# Nanobody Swaps Against an Anti-Sigma Factor Antagonist

The target is an anti-sigma factor antagonist from Mycobacteriaceae, possibly one domain of it: MDGQLCTENWVGRVAVVAASGDLDMLTAPQLRDAVQAALAKDPTGLIVDLTSVEFLGSAGMQVLMETHNQTDGAQTRFAVVADGPATSRPLKITGIADLIDLFSSLDDALGNLTA

The binder is a nanobody, numbered straight along its chain, and it starts as: QVQLQESGGGLVQAGGSLRLSCAASGSDFLILGAGWYRQAPGKEREFVAGINLANSTDYADSVKGRFTISRDNAKNTVYLQMNSLKPEDTAVYYCAVEVVVFYRGGGIGLDRDTYWGQGTQVTVSS

A model of the two together, with the target as the first chain:
Amino acid sequence: MDGQLCTENWVGRVAVVAASGDLDMLTAPQLRDAVQAALAKDPTGLIVDLTSVEFLGSAGMQVLMETHNQTDGAQTRFAVVADGPATSRPLKITGIADLIDLFSSLDDALGNLTA
Amino acid sequence: QVQLQESGGGLVQAGGSLRLSCAASGSDFLILGAGWYRQAPGKEREFVAGINLANSTDYADSVKGRFTISRDNAKNTVYLQMNSLKPEDTAVYYCAVEVVVFYRGGGIGLDRDTYWGQGTQVTVSS
């Protein structure tokens, strides 16, 4: 299997899971696994960074909503970074952007989650 | 396009339980929200239960505490667990789902629409 879709990095106690390429039925499980691995480490915040994502399909959006539902009301805050026609536009059109904390840059998301 | 398959209706005695299922299939799509509605003979269709993307639920007062809506995103299926059934629950039950359909032709495209099932009969006898 070629190419690692997701990376995990940390800024303090905030986990940053960055995804790249297409998020569809074939690849979304990798994002789900990366998110779950990060959450198992008990972060104070989790950021899913979609900056390098080229297509955000229903399977990828389902991972984001599962993550929101899992973290809503919990100790871990959840945010998504997306700024482009392949990511933030579909999130706004579907209404998902009204349910999650969506930021246009990683710096803005980090500032919010560490404040 | 999205197709809905309802199942789980039937005849049950008062106090019994049924579980309705509404399975959605089709192209790449996301269920934004789903609900169950019912229509008894000679009455207008009425809301029973709803669930959104965040799994937030809402219920008609007449079914609170007895009915539970849920969803299984891996199966694109919405459920209605109906407990402590009463004769006044007798109706045709319809699922409705609001979806967005994704496609890649020429760019990223989205279609948003609401789909209704054909209905499943629930009959509660004394």
């Amino acid at each position: 299997m070629d190419g690692q879709l997701c990376t995990e990095n940390w800024v303090g106690r905030v986990a940053v899971v960055a995804a790249s390429g297409d998020l569809d039925m074939l690849t979304a499980p990798q994002l789900r696994d990366a998110v779950q691995a990060a959450l198992a480490k008990d972060p104070t915040g989790l950021i899913v960074d979609l900056t390098s994502v080229e297509f955000l399909g229903s399977a990828g959006m389902q991972v984001l909503m599962e993550t929101h539902n899992q973290t809503d009301g919990a100790q871990t805050r959840f945010a998504v970074v997306a700024d482009g026609p392949a990511t933030s536009r579909p999130l706004k059109i579907t209404g998902i952007a009204d349910l999650i904390d969506l930021f246009s840059s990683l710096d803005d998301a980090l500032g919010n989650l560490t404040a | 396009q999205v197709q809905l398959q309802e199942s789980g209706g039937g005849l049950v005695q008062a106090g019994g339980s049924l579980r309705l299922s509404c399975a959605a299939s089709g192209s790449d799509f996301l269920i934004l929200g789903a609900g169950w509605y019912r229509q008894a003979p000679g009455k207008e269709r009425e809301f029973v239960a709803g669930i959104n993307l965040a799994n937030s639920t809402d219920y008609a007062d007449s079914v609170k505490g007895r009915f539970t809506i849920s969803r299984d995103n891996a199966k694109n299926t919405v459920y209605l667990q109906m407990n402590s059934l009463k004769p006044e629950d007798t109706a045709v039950y319809y699922c409705a789902v609001e979806v967005v359909v994704f496609y890649r032709g020429g760019g990223i495209g989205l279609d948003r629409d609401t789909y209704w099932g054909q209905g499943t009969q629930v009959t509660v006898s004394s």

Every structure and effect described here is a structural model's prediction: likely, but not verified by any measurement.

## 1. Phe29Ser/Ala54Leu/Leu110Ile

Can you tell me, please, whether predicted binding to the target gets better or worse with the Phe29Ser/Ala54Leu/Leu110Ile variant of the starting design?

Result: Most likely neither; the two rank about level, and the starting design stays the best design so far. In CDR1, Phe29 makes a backbone hydrogen bond to the target's Ser58, while Ser29 only grazes that residue. In CDR2, Ala54 has slight contacts, whereas Leu54 packs against the target's Leu99. In CDR3, Leu110 rests on Pro90 and Ile93, and Ile110 keeps only Ile93. A larger greasy side chain at 54 may offset what is lost elsewhere.

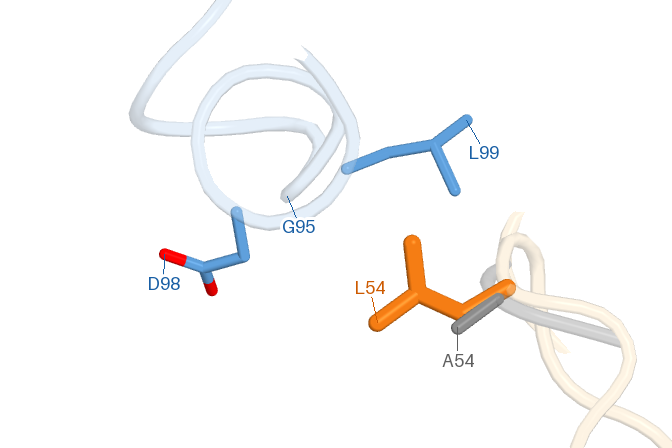
Close-up of Ala54Leu, with the old side chain in gray, the new one in orange, and the target's Gly95, Asp98 and Leu99 in blue. Dashes in these pictures mark polar contacts in a single prediction; the text goes by what most predictions agree on, which may be fewer bonds.

## 2. Asp28Asn/Leu32Phe/Asn55Phe/Ile108Thr

Does Asp28Asn/Leu32Phe/Asn55Phe/Ile108Thr bring about stronger predicted binding than that of the best design so far?

Result: No, binding is predicted to weaken, and none of the four swaps is kept. Asp28 in CDR1 hydrogen-bonds to both the backbone and the side chain of the target's Ser58. Leu32, also in CDR1, packs on Thr94; Asn55 in CDR2 has only a slight contact with Asn69. Ile108 in CDR3 packs on Phe55, Ala86 and Pro90. The model gives no dependable placement for the variant, so its new contacts can't be read. One plausible factor is that Thr108 is smaller and more polar than the isoleucine it replaces.

## 3. Leu30Phe/Arg104Val/Leu110Lys

Would Leu30Phe/Arg104Val/Leu110Lys likely compromise the hold of the binder on the target?

Result: Yes, the prediction is a weaker hold, and the best design so far is unchanged. In that design, Leu30 of CDR1 packs on the target's Met61 and Gln62. Two CDR3 residues are replaced as well: Arg104, which forms a salt bridge with Asp22 and Asp24 and packs on Phe55, and Leu110, which lies against Pro90 and Ile93. The variant's pose is too uncertain to show what takes their place. Valine carries no charge, so losing the salt bridge is a likely part of the cost, though the three swaps can't be separated.

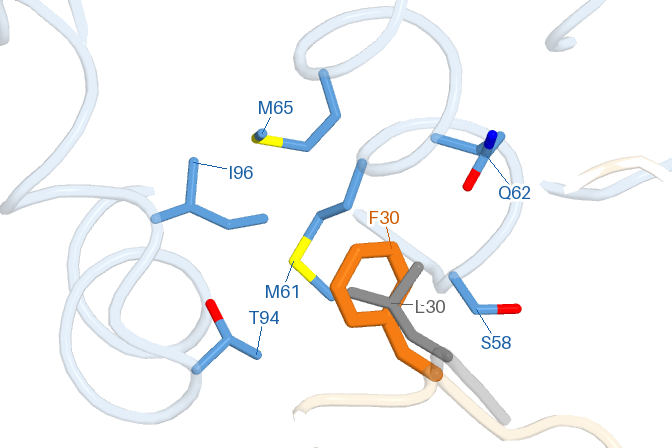
Close-up of Leu30Phe, with the target's Ser58, Met61, Gln62, Met65, Thr94 and Ile96.

## 4. Phe29Trp/Leu30Ile/Leu53Arg/Arg104Leu

When comparing with the best design so far, could you kindly tell me if the Phe29Trp/Leu30Ile/Leu53Arg/Arg104Leu version has improved predicted binding to the target?

Result: No, binding is predicted to decline, and the four swaps are dropped. Leu53, in CDR2, packs on the target's Met65, Ile96 and Leu99. Phe29 and Leu30 supply the CDR1 contacts already described, and Arg104 the salt bridge to Asp22 and Asp24. No trustworthy arrangement emerges for the new side chains. The variant puts a charge at 53, among greasy target residues, and removes one at 104, facing two acids; that exchange probably hurts.

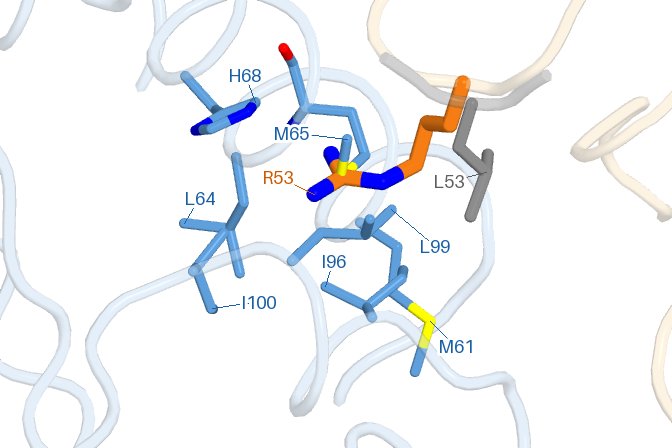
Close-up of Leu53Arg laid onto the earlier design's pose, with the target's Met61, Leu64, Met65, His68, Ile96, Leu99 and Ile100.

## 5. Arg104Phe/Ile108Leu

Can you tell me, please, whether predicted binding to the target gets worse or better with the Arg104Phe/Ile108Leu variant?

Result: Worse, most likely, so the best design so far still has Arg104 and Ile108. Both positions lie in CDR3 and share a neighbor, the target's Phe55. Arg104 adds its salt bridge to Asp22 and Asp24; Ile108 adds packing on Ala86 and Pro90. The new contacts remain unresolved. Phenylalanine could in principle stack on Phe55, but it can't answer the two acids, which is the likelier problem. Leucine for isoleucine is a much milder change, yet its share of the loss is unknown.

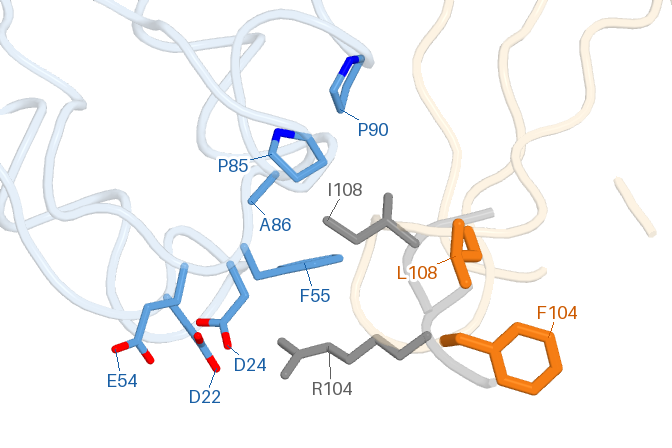
Close-up of Ile108Leu and Arg104Phe laid onto the earlier design's pose, with the target's Asp22, Asp24, Glu54, Phe55, Pro85, Ala86 and Pro90.

## 6. Leu53Phe/Arg104Glu

Does Leu53Phe/Arg104Glu bring about stronger predicted binding than that of the best design so far?

Result: No, binding is expected to weaken, and neither swap is carried forward. In CDR2, Leu53 sits against the target's Met65, Ile96 and Leu99; phenylalanine is also greasy, but bulkier. In CDR3, Arg104 pairs with Asp22 and Asp24, and glutamate reverses its charge. The model can't place the variant with any assurance. Negative facing negative should repel, so Glu104 is a likely contributor, though Phe53 may also play a part.

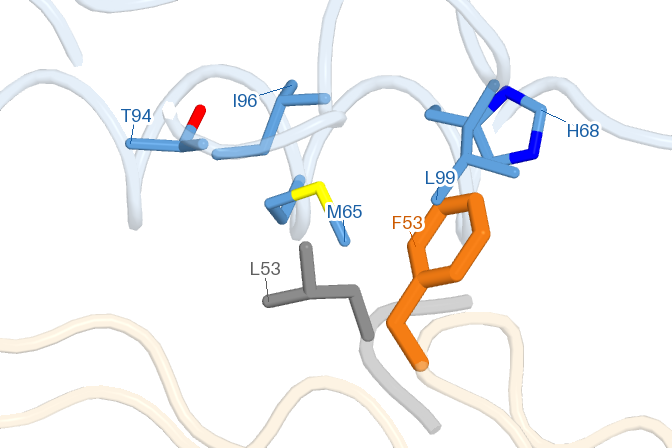
Close-up of Leu53Phe, with the target's Met65, His68, Thr94, Ile96 and Leu99.

## 7. Leu32Ile/Ala54Leu/Ile108Gln

Would Leu32Ile/Ala54Leu/Ile108Gln likely compromise the hold of the binder on the target?

Result: Unlikely; the hold is predicted to tighten, and this becomes the best design so far, with all three swaps carried forward. Ile32 in CDR1 makes less of the target's Thr94 than Leu32 did, but nearby Leu30 now packs there, giving up Gln62. In CDR2, Leu54 packs on Leu99 as Leu53 lets go of it. In CDR3, Gln108 still packs on Phe55 and Pro90 and adds a hydrogen bond to the backbone of Leu56. That bond, which isoleucine's side chain can't make, may help, but the gain belongs to the set.

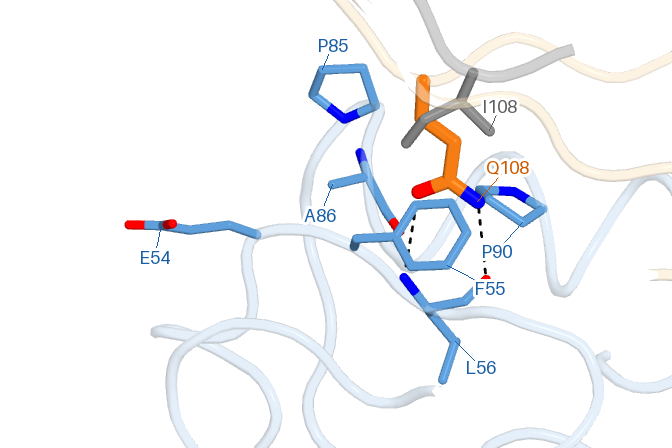
Close-up of Ile108Gln, with the target's Glu54, Phe55, Leu56, Pro85, Ala86 and Pro90.

## 8. Val100Ile/Leu110Val

When comparing with the best design so far, could you kindly tell me if the Val100Ile/Leu110Val version has improved predicted binding to the target?

Result: No, binding is predicted to decline, and Val100 and Leu110 stay. Both belong to CDR3: Val100 packs on the target's Thr94, and Leu110 on Pro90 and Ile93. Each swap trades one greasy side chain for another, a little larger at 100 and a little smaller at 110. No reliable pose shows how the newcomers sit, so the contacts don't explain the loss. A poorer fit in size is possible, but that is only a guess.

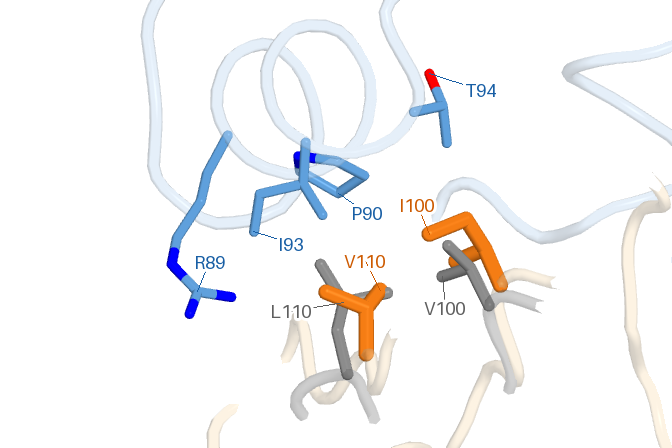
Close-up of Leu110Val and Val100Ile, with the target's Arg89, Pro90, Ile93 and Thr94.

## 9. Leu30Asn/Val100Thr/Arg104Tyr

Can you tell me, please, whether predicted binding to the target gets better or worse with the Leu30Asn/Val100Thr/Arg104Tyr variant?

Result: Worse, most likely, and by a wide margin; the best design so far is untouched. Leu30 from CDR1 and Val100 from CDR3 both pack on the target's Thr94, while Arg104 holds Asp22 and Asp24. The variant's own contacts can't be made out. Asparagine and threonine are more polar than the residues they replace, and tyrosine lacks arginine's positive charge. Weaker greasy packing and a missing salt bridge together would fit a large loss, but no single swap can be blamed.

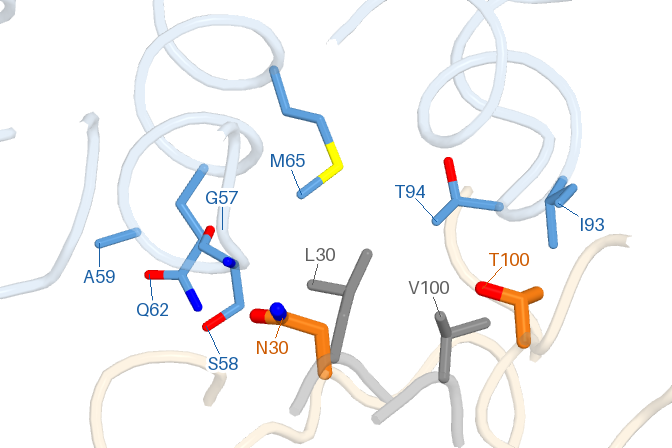
Close-up of Leu30Asn and Val100Thr laid onto the earlier design's pose, with the target's Gly57, Ser58, Ala59, Gln62, Met65, Ile93 and Thr94.

## 10. Asp28Tyr/Arg104Lys

Does Asp28Tyr/Arg104Lys bring about stronger predicted binding than that of the best design so far?

Result: No, binding is predicted to weaken greatly, and both original residues remain. Asp28 in CDR1 makes two hydrogen bonds to the target's Ser58, one to its backbone and one to its side chain. Arg104 in CDR3 bridges to Asp22 and Asp24 and packs on Phe55. The model finds no convincing position for either replacement. Lysine keeps the positive charge, so charge alone is apparently not enough to rescue this pair. Tyrosine is far bulkier than aspartate and lacks its charge, which may account for some of the damage.

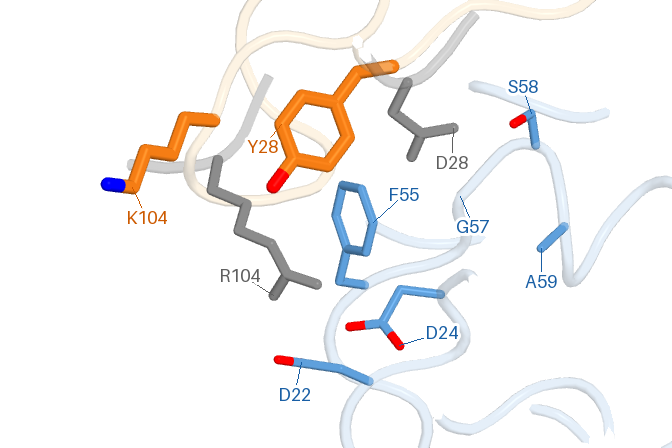
Close-up of Arg104Lys and Asp28Tyr, with the target's Asp22, Asp24, Phe55, Gly57, Ser58 and Ala59.

## 11. Phe29Ser/Leu53Ile

Would Phe29Ser/Leu53Ile likely compromise the hold of the binder on the target?

Result: Unlikely; the hold is predicted to tighten, and this version becomes the best design so far, keeping both swaps. In CDR1, Ser29 has only a faint contact with the target's Ser58, where Phe29 had a backbone hydrogen bond. In CDR2, Ile53 packs on Met65 and Ile96 as Leu53 did, and also on Gly95. Its neighbor Leu54 now packs on Asp98. The added CDR2 packing may outweigh the lost hydrogen bond, though the two swaps were not tested apart.

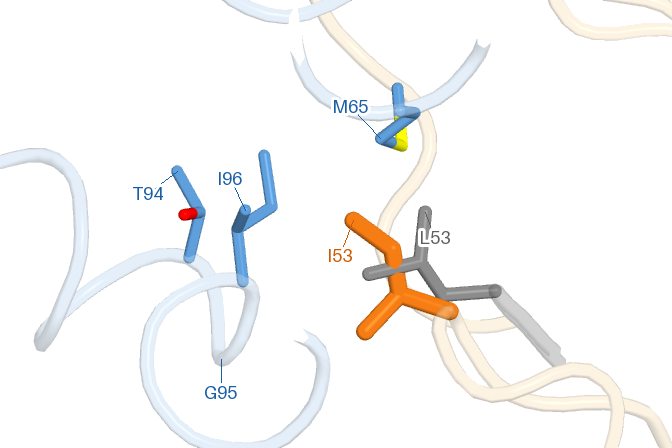
Close-up of Leu53Ile, with the target's Met65, Thr94, Gly95 and Ile96.

## 12. Asp28Tyr/Ser29Lys/Phe102Val

When comparing with the best design so far, could you kindly tell me if the Asp28Tyr/Ser29Lys/Phe102Val version has improved predicted binding to the target?

Result: No, binding is predicted to decline sharply, and all three swaps are discarded. Phe102, in CDR3, touches a wide patch of the target: Phe55, Gly57, Ser58, Met61 and Thr94. In CDR1, Asp28 hydrogen-bonds to Ser58, and Ser29 is only lightly in contact with it. The replacements have no settled pose. Valine is smaller than phenylalanine and has no aromatic ring, so it probably can't cover the same patch; Tyr28 and Lys29 may add to the harm.

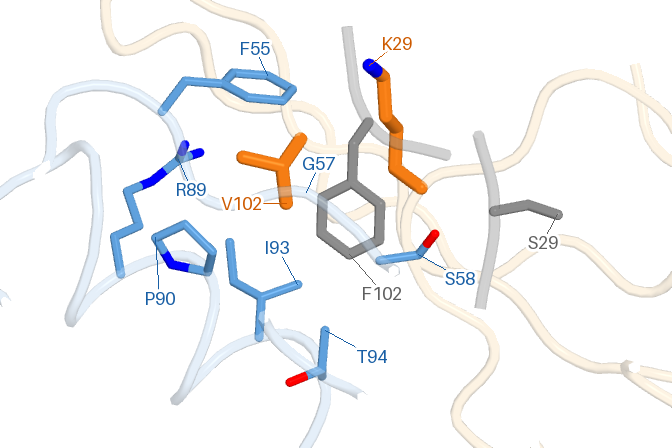
Close-up of Phe102Val and Ser29Lys laid onto the earlier design's pose, with the target's Phe55, Gly57, Ser58, Arg89, Pro90, Ile93 and Thr94.

## 13. Arg104His/Leu110Ile

Can you tell me, please, whether predicted binding to the target gets worse or better with the Arg104His/Leu110Ile variant?

Result: Worse, most likely, and by a large step, so the best design so far keeps Arg104 and Leu110. This time the new CDR3 contacts can be read. His104 still packs on the target's Phe55 and hydrogen-bonds to Asp22, but the salt bridge to Asp22 and Asp24 is gone. Ile110 packs on Pro90 and Ile93, just as Leu110 does, and Arg112 even gains a hydrogen bond to the backbone of Ile93. The lost salt bridge is therefore the likeliest reason.

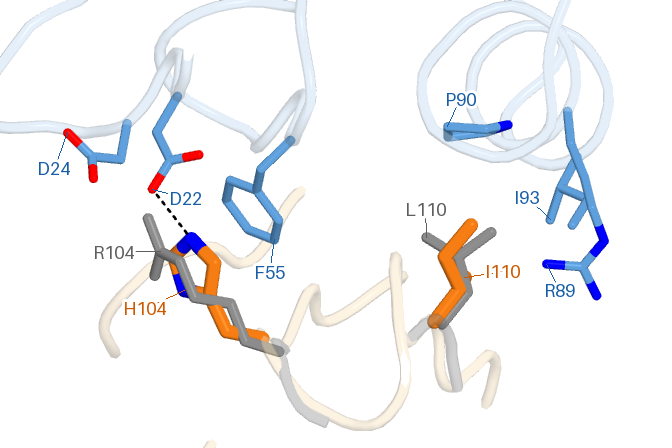
Close-up of Arg104His and Leu110Ile, with the target's Asp22, Asp24, Phe55, Arg89, Pro90 and Ile93.

## 14. Asp28Ser/Leu110Met

Does Asp28Ser/Leu110Met bring about stronger predicted binding than that of the best design so far?

Result: No, binding is expected to weaken greatly, and neither swap survives. Asp28, in CDR1, holds the target's Ser58 through two hydrogen bonds. Leu110, in CDR3, packs on Pro90 and Ile93. What Ser28 and Met110 do instead is unclear, since the predicted pose is not dependable. Serine is polar but shorter than aspartate and uncharged, so it may fail to replace those bonds. Methionine stays greasy, and its effect can't be told apart here.

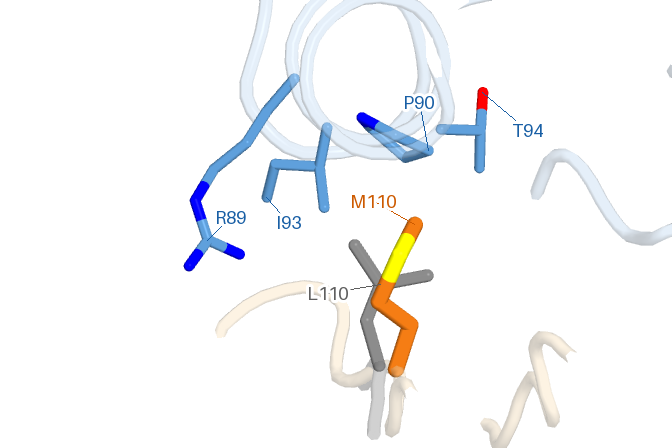
Close-up of Leu110Met, with the target's Arg89, Pro90, Ile93 and Thr94.

## 15. Asp28Glu/Val100Ile

Would Asp28Glu/Val100Ile likely compromise the hold of the binder on the target?

Result: Yes, the hold is predicted to be much weaker, and the best design so far stands. Yet the direct contacts look intact: Glu28 in CDR1 keeps both hydrogen bonds to the target's Ser58, and Ile100 in CDR3 still packs on Thr94. The losses lie elsewhere, where Leu30 no longer packs on Met65 and framework residue Asn73 loses its backbone hydrogen bond to Gln62. Each new side chain is slightly longer than the old one, which may disturb its surroundings, but the contacts don't fully explain so large a drop.

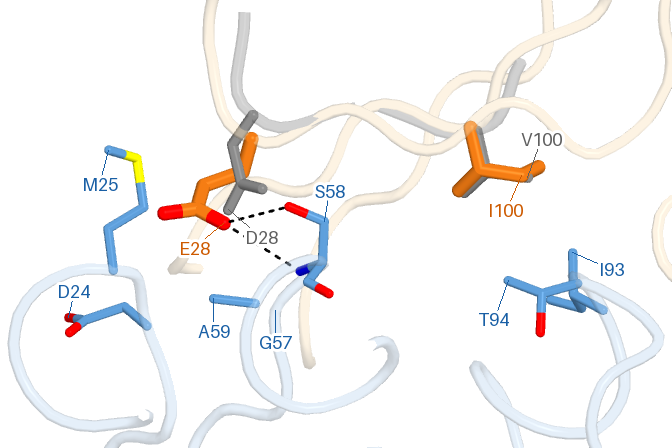
Close-up of Asp28Glu and Val100Ile, with the target's Asp24, Met25, Gly57, Ser58, Ala59, Ile93 and Thr94.

## 16. Phe102Tyr/Arg112Lys

When comparing with the best design so far, could you kindly tell me if the Phe102Tyr/Arg112Lys version has improved predicted binding to the target?

Result: No, binding is predicted to decline by a wide margin, and the original pair stays. Both residues are in CDR3. Phe102 packs on the target's Phe55, Gly57, Ser58, Met61 and Thr94, while Arg112 has just a marginal contact with Ile93. The variant yields no clear pose. Tyrosine keeps the aromatic ring but adds a polar hydroxyl, which may sit poorly in this closely packed patch. Lysine keeps arginine's charge, and its contribution is unknown.

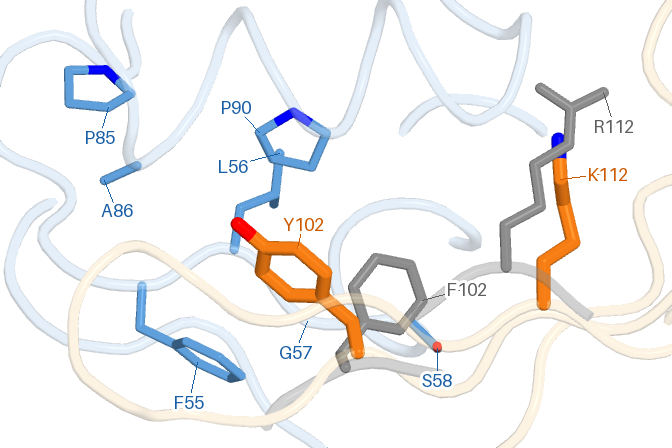
Close-up of Phe102Tyr and Arg112Lys, with the target's Phe55, Leu56, Gly57, Ser58, Pro85, Ala86 and Pro90.

## 17. Asn55Arg/Gly105Ser/Leu110Ile/Asp113Tyr

Can you tell me, please, whether predicted binding to the target gets better or worse with the Asn55Arg/Gly105Ser/Leu110Ile/Asp113Tyr variant?

Result: Better, most likely, and the variant becomes the best design so far with all four swaps. The contacts say little about why. In CDR2, Arg55 only brushes the target's Asn69. In CDR3, Ser105 and Tyr113 have no steady target contact, like the residues they replace, and Ile110 packs on Pro90 and Ile93 as Leu110 did. Leu30 even loses Thr94, and Ile53 loses Ile96. Any benefit may be indirect, and it can't be assigned to one swap.

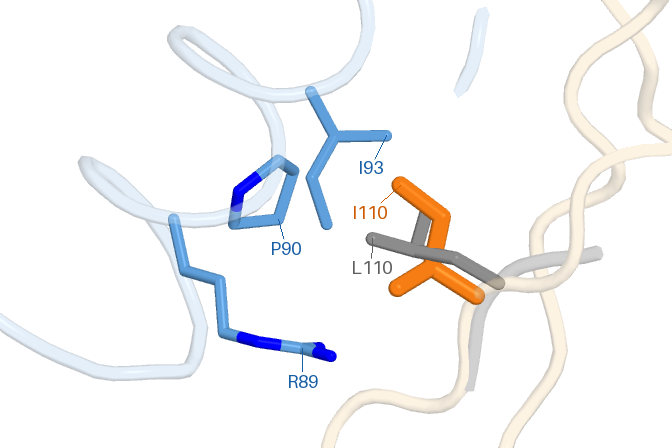
Close-up of Leu110Ile, with the target's Arg89, Pro90 and Ile93.

## 18. Asp28Tyr/Arg104Phe/Gln108Ile

Does Asp28Tyr/Arg104Phe/Gln108Ile bring about stronger predicted binding than that of the best design so far?

Result: No, binding is predicted to weaken greatly, and all three swaps are rejected. Asp28 in CDR1 hydrogen-bonds to the target's Ser58. In CDR3, Arg104 bridges to Asp22 and Asp24, and Gln108 packs on Phe55, Ala86 and Pro90 while hydrogen-bonding to the backbone of Leu56. Ile108 restores the starting residue, which can't make that last bond through its side chain. The new pose is unresolved, but removing charged groups at both 28 and 104 probably costs the most.

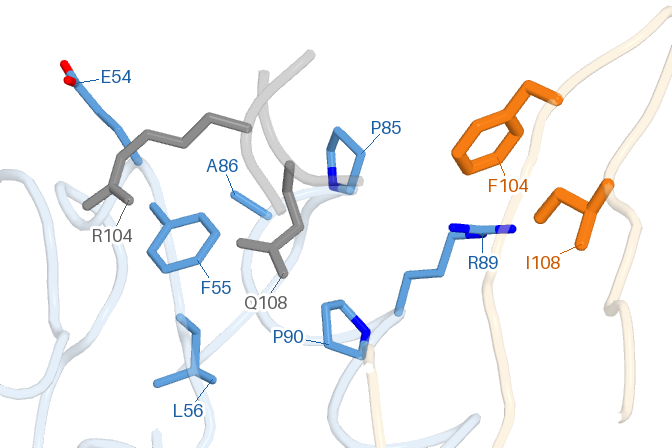
Close-up of Gln108Ile and Arg104Phe laid onto the earlier design's pose, with the target's Glu54, Phe55, Leu56, Pro85, Ala86, Arg89 and Pro90.

## The best design overall

The design from trial 17 is the overall best, predicted to bind far better than the start. Its sequence is: QVQLQESGGGLVQAGGSLRLSCAASGSDSLIIGAGWYRQAPGKEREFVAGINILRSTDYADSVKGRFTISRDNAKNTVYLQMNSLKPEDTAVYYCAVEVVVFYRSGGQGIDRYTYWGQGTQVTVSS

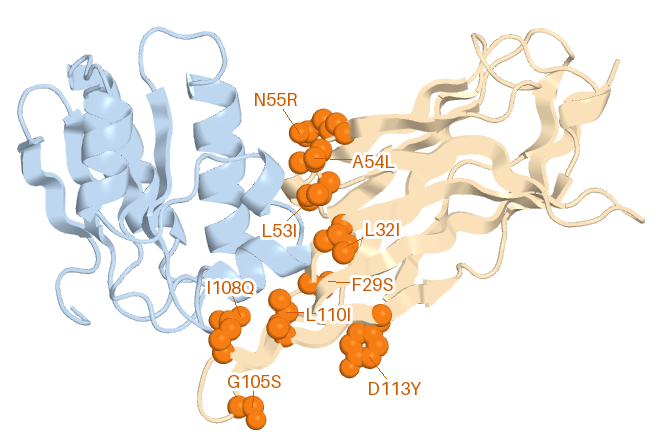
The whole final complex, with the target in pale blue, the binder in pale orange, and the side chains that differ from the start as orange spheres.

## What this target wants from a binder

The predictions favor a positive charge at binder position 104, facing the target's Asp22 and Asp24. Arginine is the only residue there that holds up: greasy, aromatic, negative, histidine and lysine replacements all appear in weaker variants. Histidine gives the clearest case, because its partner swap, Leu110Ile, is tolerated elsewhere.

They also favor aspartate at 28, beside Ser58. Every replacement tried there ranks lower, even glutamate, which keeps the hydrogen bonds. Each came with other swaps, so the lesson is likely rather than proven.

Phenylalanine at 102 suits the patch around Phe55, Gly57, Ser58, Met61 and Thr94; valine and tyrosine both accompany large predicted losses. Around Met65, Gly95, Asp98 and Leu99, greasy side chains look best, with isoleucine at 53 and leucine at 54. Arginine or phenylalanine at 53 is best avoided. Leucine at 30 and valine at 100 are also safest left alone, though neither was tested by itself.

Position 110, against Pro90 and Ile93, accepts leucine or isoleucine, while lysine, valine and methionine occur only in weaker variants. At 108, glutamine combines packing with a hydrogen bond to the backbone of Leu56, and it belongs to a set that improved the prediction. Position 29 tolerates serine, but variants with tryptophan or lysine there fare worse.

Arg55, Ser105 and Tyr113 come with a predicted gain that their contacts don't explain, so they are better treated as a set to test than as a rule. Overall, the predictions favor keeping the charged contacts at 28 and 104 and the aromatic ring at 102, and making modest changes in the greasy contacts around them.